# Covering a helical surface of a phage tail protein

The surface in question is a stretch of helices on a phage tail protein from Lactobacillaceae, and the binder is a 65-residue miniprotein. The binding verdicts rest on computed assessments of predicted structures, with nothing measured.

Target: MSVKISAKQELGVTKLFEVKESNKNIRATWELQKMMTKLSIVQETVGDSPADFEKVIDTMLDVQTKTINYIVNTLGLDDKQAAKVDEMEFNDTMTFAVRISSELLHIEAQPADEKETGLED

Starting binder: MKKEEILRLLEERYEEVYGNRNNVGGYWTYAQFKYMIERADEKTAEKILKRYERMLEEVLKRRNQ

Predicted complex (target, then binder):
Amino acid sequence: MSVKISAKQELGVTKLFEVKESNKNIRATWELQKMMTKLSIVQETVGDSPADFEKVIDTMLDVQTKTINYIVNTLGLDDKQAAKVDEMEFNDTMTFAVRISSELLHIEAQPADEKETGLED
Amino acid sequence: MKKEEILRLLEERYEEVYGNRNNVGGYWTYAQFKYMIERADEKTAEKILKRYERMLEEVLKRRNQ
Repeated sequence: MSVKISAKQELGVTKLFEVKESNKNIRATWELQKMMTKLSIVQETVGDSPADFEKVIDTMLDVQTKTINYIVNTLGLDDKQAAKVDEMEFNDTMTFAVRISSELLHIEAQPADEKETGLED
Repeated sequence: MKKEEILRLLEERYEEVYGNRNNVGGYWTYAQFKYMIERADEKTAEKILKRYERMLEEVLKRRNQ
């Protein structure tokens, strides 16, 4: 199965990106959600020391890199499109990734009616 | 439960845990769950809300360590 994702706002293309609900894409999507939660916990547990500030910055840089890679890999972007994502403002990048991931995660969280009928994959 | 109420509870849970904390990761996690609930039927949306609540319990445990 797959979902179709628009990137008109972000990439200026009218086509819909077809994203397979593969184990790879689903795993990457859960990893993104876990990473956002990890960032929230780091922000809640650090103190005011220079080392703690560096830890928050390192975590944010890691989040930025992994979020860009998630978008590029999940949508199967070419080099020109990937460059556009890399040039986006951080908040726009995060909003884009959250939208993509939400399309995939809500499918995995749906009731088991399809799973009860044997409609897996 | 109606989806409007589920979304209200989601926001309420977010504000209880992250209100006034300026936590970027917390906000983006909330936004992700909000998008998931908006696209799900009401039965699934309730399960998603419960999952968010369990995640927040883990956040609070880590905060208090």

Every swap is in the binder. Each trial is compared with the template, the best design so far, which at first has no reliably modelled position on the target.

## Helix 2 and its flanking segments

Problem 1. What does Arg21→Tyr/Gln32→Asn/Phe33→His do, in the first loop and helix 2?

Solution. Computed binding goes down. The swaps remove a charge, shorten an amide and make a ring polar, but neither design docks reliably, so contacts cannot explain the drop.

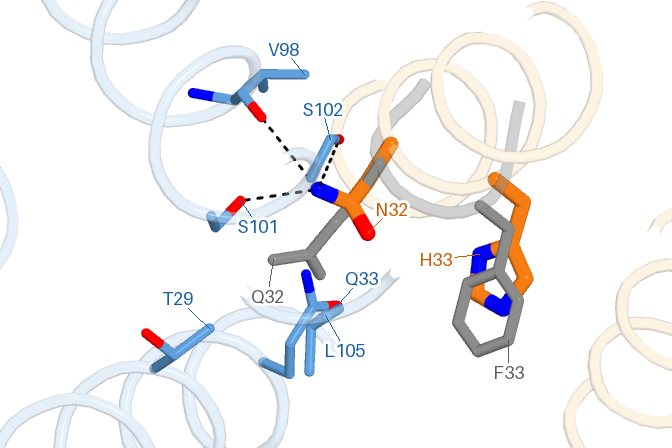
Gln32→Asn/Phe33→His near target Gln33 and Val98, with old side chains gray, new ones orange and target residues blue. Dashes in these pictures mark polar contacts in a single prediction; the text goes by what most predictions agree on, which may be fewer bonds.

Problem 2. How does Tyr18→Arg/Gly25→Ser/Arg39→Ser fare, in helices 1 and 2?

Solution. It is predicted to be tolerated, without displacing the template. A pose emerges in which Ser25 lies against target Leu39 and Ser40 and hydrogen-bonds to target Gln43 through both backbone and side chain. Arg18 and Ser39 make no lasting contact.

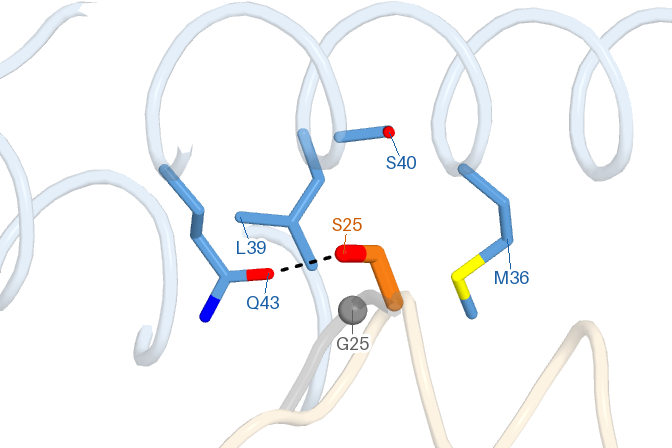
Gly25→Ser beside target Leu39, Ser40 and Gln43.

Problem 3. What follows from Gly25→Met/Gln32→Tyr/Lys43→Asn, in helices 2 and 3?

Solution. The modelled interface deteriorates, and no dependable pose appears. Position 25 may have room for serine but not methionine, though the accompanying swaps could equally be responsible.

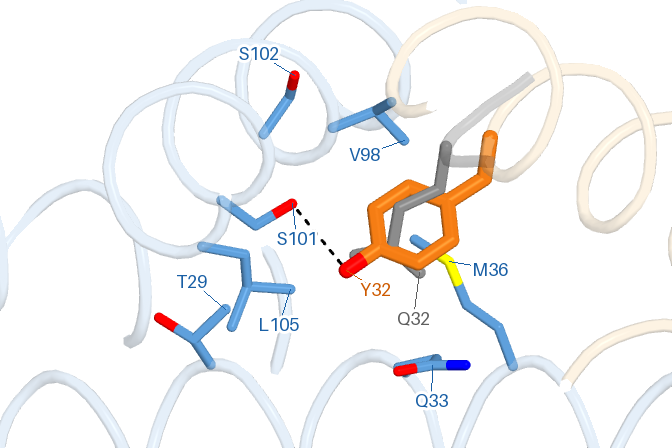
Gln32→Tyr near target Gln33, Met36 and Val98.

Problem 4. What about Tyr18→Glu/Lys47→Met, in helices 1 and 3?

Solution. The pair is predicted to be damaging. Both swaps make the binder's net charge more negative, but without a trustworthy pose the cause stays open.

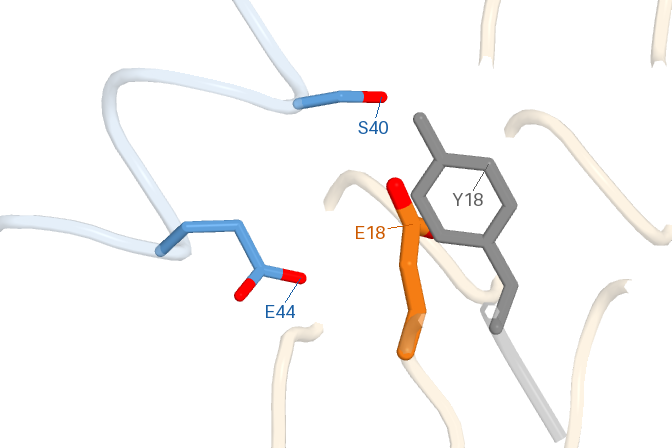
Tyr18→Glu with target Ser40 and Glu44.

Problem 5. How does Tyr18→Phe/Ala40→Val compare, in helix 1 and the second loop?

Solution. Computed binding falls. Position 18 loses its hydroxyl and the loop gains a branched side chain, with no settled placement to show which matters.

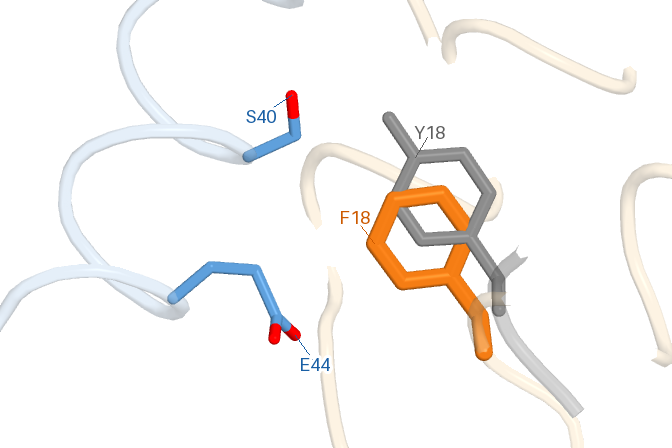
Tyr18→Phe with target Ser40 and Glu44.

Problem 6. What is the effect of Tyr18→Thr/Arg63→Asp, in helices 1 and 3?

Solution. The modelled interface worsens. A ring is lost and a charge reversed, but docking remains too uncertain to offer an explanation.

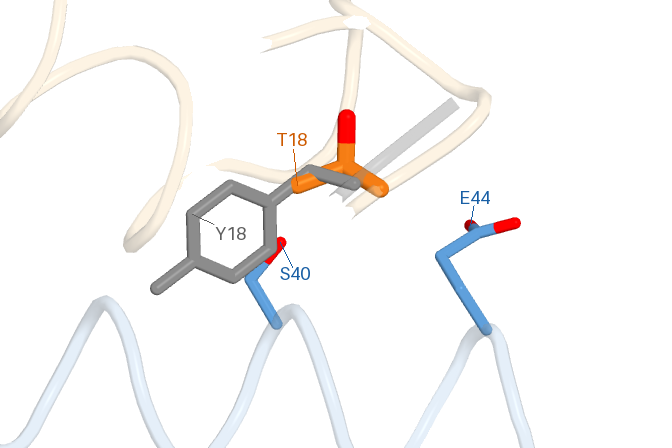
Tyr18→Thr near target Ser40 and Glu44, with the old binder laid onto the new pose.

Problem 7. Where does Asp41→Ser/Met55→Ile lead, in the second loop and helix 3?

Solution. Computed binding stays about level, and the template is unchanged. The variant does find a pose, but Ile55 only grazes target Gln33 and Thr37, and Ser41 has no steady partner.

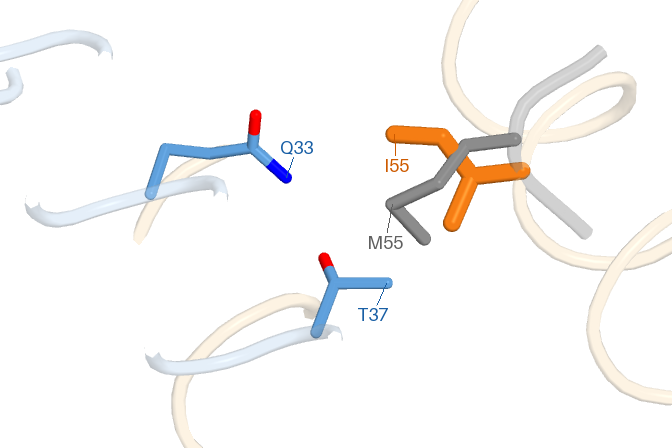
Met55→Ile near target Gln33 and Thr37.

Problem 8. What comes of Phe33→Ala/Ile48→Leu, in helices 2 and 3?

Solution. Computed binding goes up, and this becomes the template. The binder now has a defined pose, yet neither new residue consistently touches the target. The benefit may be indirect, perhaps through how the binder's helices sit together.

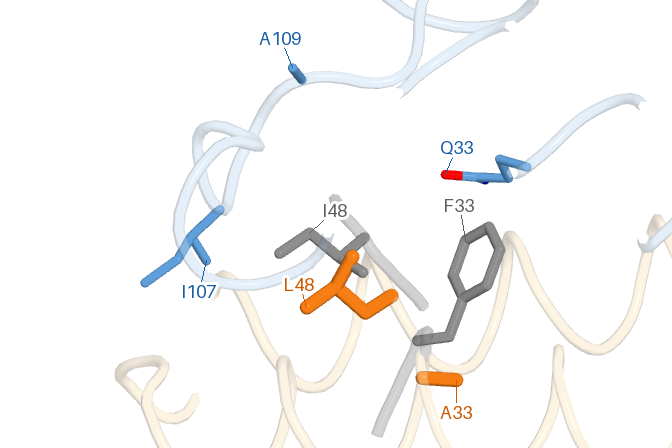
Phe33→Ala/Ile48→Leu with target Gln33, Ile107 and Ala109.

## The first loop and helix 3

Problem 9. How does the new template respond to Asn23→Thr/Leu48→Val, in the first loop and helix 3?

Solution. The modelled interface deteriorates. Binder Asn23 packs against target Ser40 and Gln43, and hydrogen-bonds to the Ser40 backbone and to Glu44. Thr23, lacking the amide, keeps only the Gln43 packing. Position 48 stays out of contact.

Elsewhere, binder Arg21 loses its salt bridge to target Glu44, Trp28 its hydrogen bond to the target Met94 backbone, and Thr29 its contact with target Met36. Binder Val24 newly meets target Met94, which apparently does not compensate.

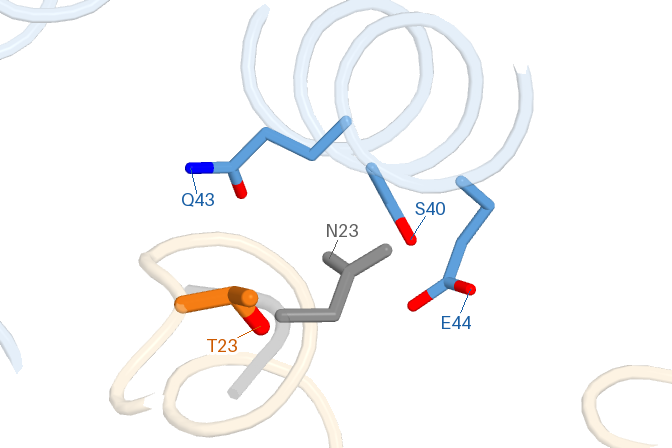
Asn23→Thr beside target Ser40, Gln43 and Glu44.

Problem 10. What happens with Asn23→Gln/Thr44→His/Lys47→Arg, in the same two segments?

Solution. These swaps are predicted to be tolerated, and the template stays. Gln23 also keeps only target Gln43, and the Arg21 salt bridge and Trp28 hydrogen bond again vanish. Binder position 44 trades target Ile107 for Pro111, while position 47 remains unengaged.

The pose shifts, bringing binder Val24 onto target Met94 and Tyr27 onto target Asn91 and Met94. That packing may offset the losses, so Asn23's hydrogen bonds appear dispensable in some settings.

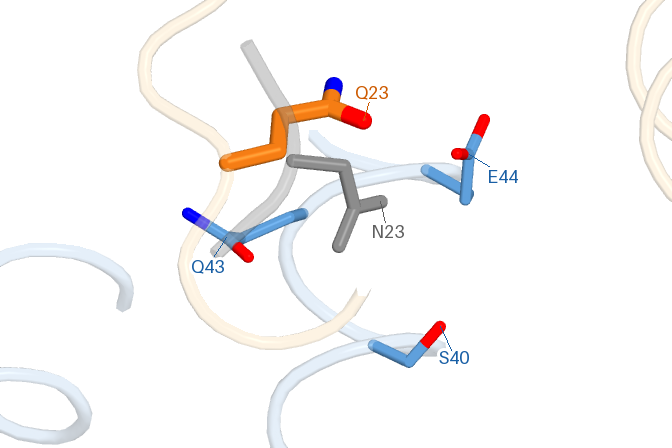
Asn23→Gln beside target Ser40, Gln43 and Glu44.

## The face of helix 2

Problem 11. What does Thr29→Ile/Leu48→Ile do, in helices 2 and 3?

Solution. The pair is predicted to be advantageous and is carried forward. Binder Thr29 touches target Met36, whereas the larger, nonpolar Ile29 reaches Thr37 too. The restored Ile48 gains contact with target Ile107, as does the binder's own Met36. Added hydrophobic packing plausibly outweighs the lost hydrogen bond between binder Tyr35 and target Glu103, though neither swap is tested alone.

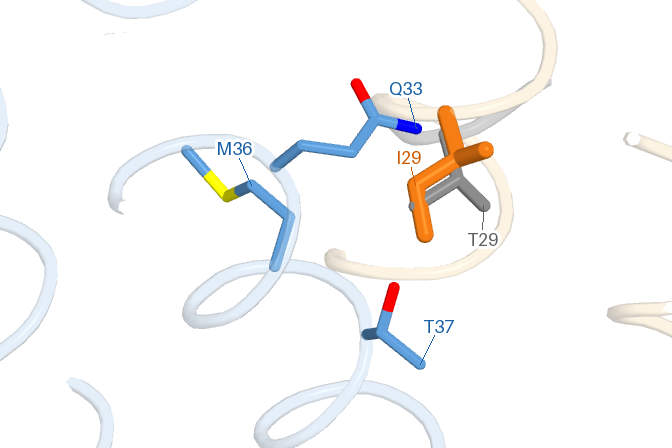
Thr29→Ile beside target Met36 and Thr37.

Problem 12. What results from Tyr27→Phe/Ala31→Leu/Ala33→Phe, all in helix 2?

Solution. The modelled interface improves greatly, giving a new template. Binder Tyr27 has no steady partner, but Phe27 rests on target Asn91 and Met94. Ala31 merely brushes target Val98, while Leu31 spans Met94, Thr95 and Val98. The restored Phe33 stays off the target, like the alanine it replaces.

As the pose shifts, binder Val24 leaves target Leu39 for Met94, and Tyr35 settles against target Glu103. Binder Tyr18 and Asn22 lose their contacts with target Glu44 and Gln43, respectively. Fuller burial of the nonpolar patch around target Met94 and Val98 is the likely gain, but no single swap can claim it.

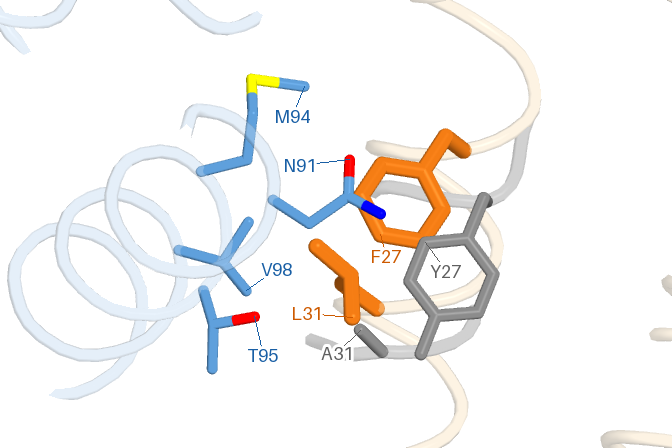
Tyr27→Phe/Ala31→Leu with target Asn91, Met94, Thr95 and Val98.

## Helix 2 alongside helix 3

Problem 13. How does Met36→Gln/Lys47→Trp fare, in helices 2 and 3?

Solution. Computed binding hardly moves, so the template stands. Binder Met36 packs against target Ile107, whereas polar Gln36 only skims Glu108. Lys47's faint contact with target Asp113 and Glu116 disappears with tryptophan. Both original contacts therefore seem peripheral.

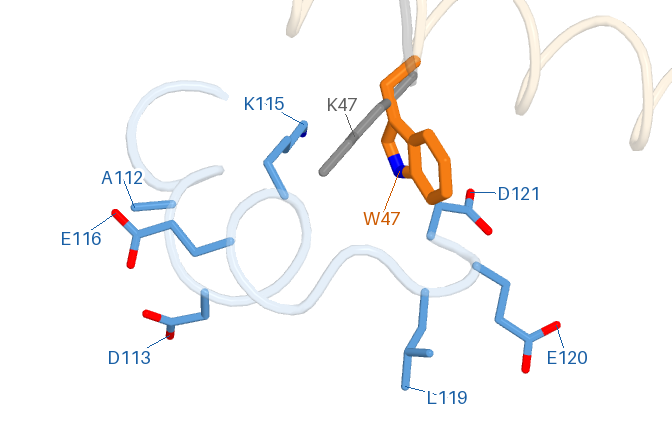
Lys47→Trp near target Asp113 and Glu116.

Problem 14. And Val24→Ala/Lys47→Phe, in the same helices?

Solution. Computed binding drops sharply. Binder Val24 nestles against target Met60, Phe90 and Met94. Ala24 keeps the backbone hydrogen bond to target Gln43 but loses that packing, and the pose shifts. Phe47 gives up lysine's faint contacts. Since an aromatic residue at 47 is tolerated in trial 13, the underfilled hydrophobic pocket is the likelier cause.

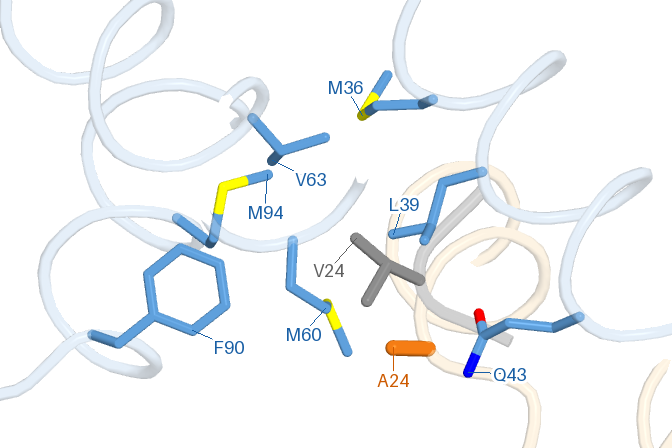
Val24→Ala among target Gln43, Met60, Phe90 and Met94.

Problem 15. What is the effect of Met36→Phe/Arg39→Tyr/Lys47→Met, again in helices 2 and 3?

Solution. The combination is predicted to be severely damaging, and reliable docking is lost. In the template, binder Met36 lies on target Ile107, Arg39 on target Glu108, and Lys47 lightly on target Asp113 and Glu116. Rigid rings may crowd this edge, and removing positive charges near acidic residues may hurt, but the contributions cannot be separated.

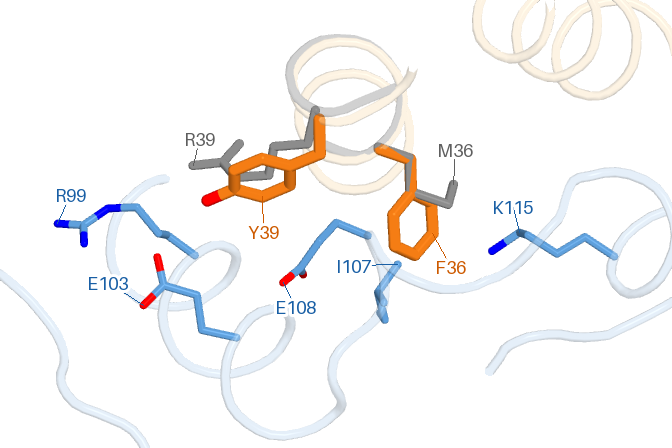
Met36→Phe/Arg39→Tyr near target Ile107 and Glu108, with the variant laid onto the earlier design's pose.

Problem 16. What follows from Gln32→Ser/Arg51→Met/Arg54→Pro, in helices 2 and 3?

Solution. The modelled interface deteriorates badly. Binder Ser32 retains glutamine's hydrogen bond to target Gln33, but Met51 loses arginine's packing on target Leu119. Position 54 touches nothing steadily either way, though proline, which lacks a backbone NH, may disrupt helix 3.

The pose shifts, pulling binder Val24 off target Phe90 and Met94, and Phe27 off target Asn91. New contacts, from binder Asn22 to target Gln43, Trp28 to target Phe90 and Ile29 to target Met36, apparently cannot make up the difference.

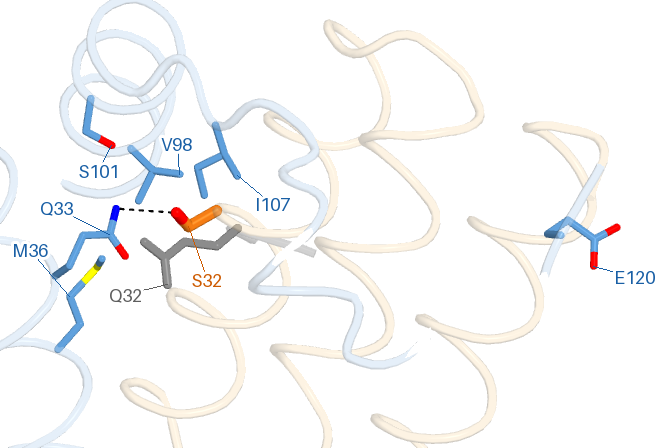
Gln32→Ser near target Gln33, Met36 and Val98.

## The whole interface

The best design comes from trial 12, with predicted binding far above the start's and a confidently modelled interface. Because positions 33 and 48 revert, its net change is Tyr27→Phe/Thr29→Ile/Ala31→Leu.

Final binder: MKKEEILRLLEERYEEVYGNRNNVGGFWIYLQFKYMIERADEKTAEKILKRYERMLEEVLKRRNQ

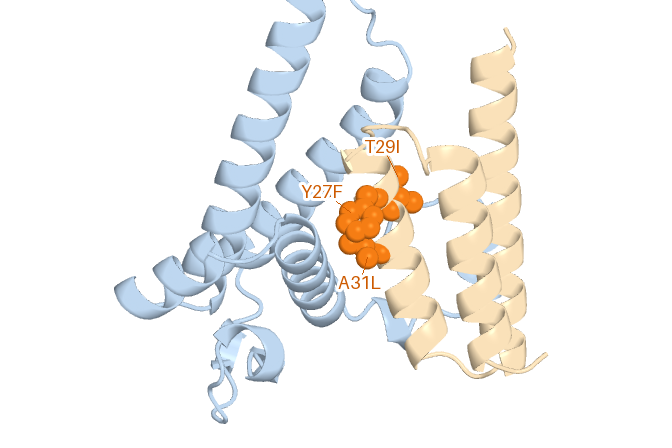
The final complex, with the target pale blue, the binder pale orange and side chains that differ from the start as orange spheres.

The predictions favor a hydrophobic face on binder helix 2, centred on target Met94 and Val98. It needs a branched nonpolar residue like Val24 for the target's Met60 and Phe90 pocket, a ring like Phe27, and an aliphatic side chain like Leu31. Binder Trp28, never swapped, spans target Leu32, Met36, Met94, Ala97 and Val98. Ile29 arrives in a favorable pair but has no steady contact in the final pose.

Polar partners line the rim in the model. Target Glu44 forms salt bridges with binder Arg21 and Arg63 and a hydrogen bond with Asn23, while target Gln43 bonds to the binder backbone at Val24 and Gly25. Binder Gln32 hydrogen-bonds to target Gln33, and Tyr35 covers target Arg99, Ser102 and Glu103 while bonding to Glu108.

On the evidence of combined swaps, the predictions argue against shrinking binder Val24, placing aromatic rings at both 36 and 39, and putting proline within helix 3.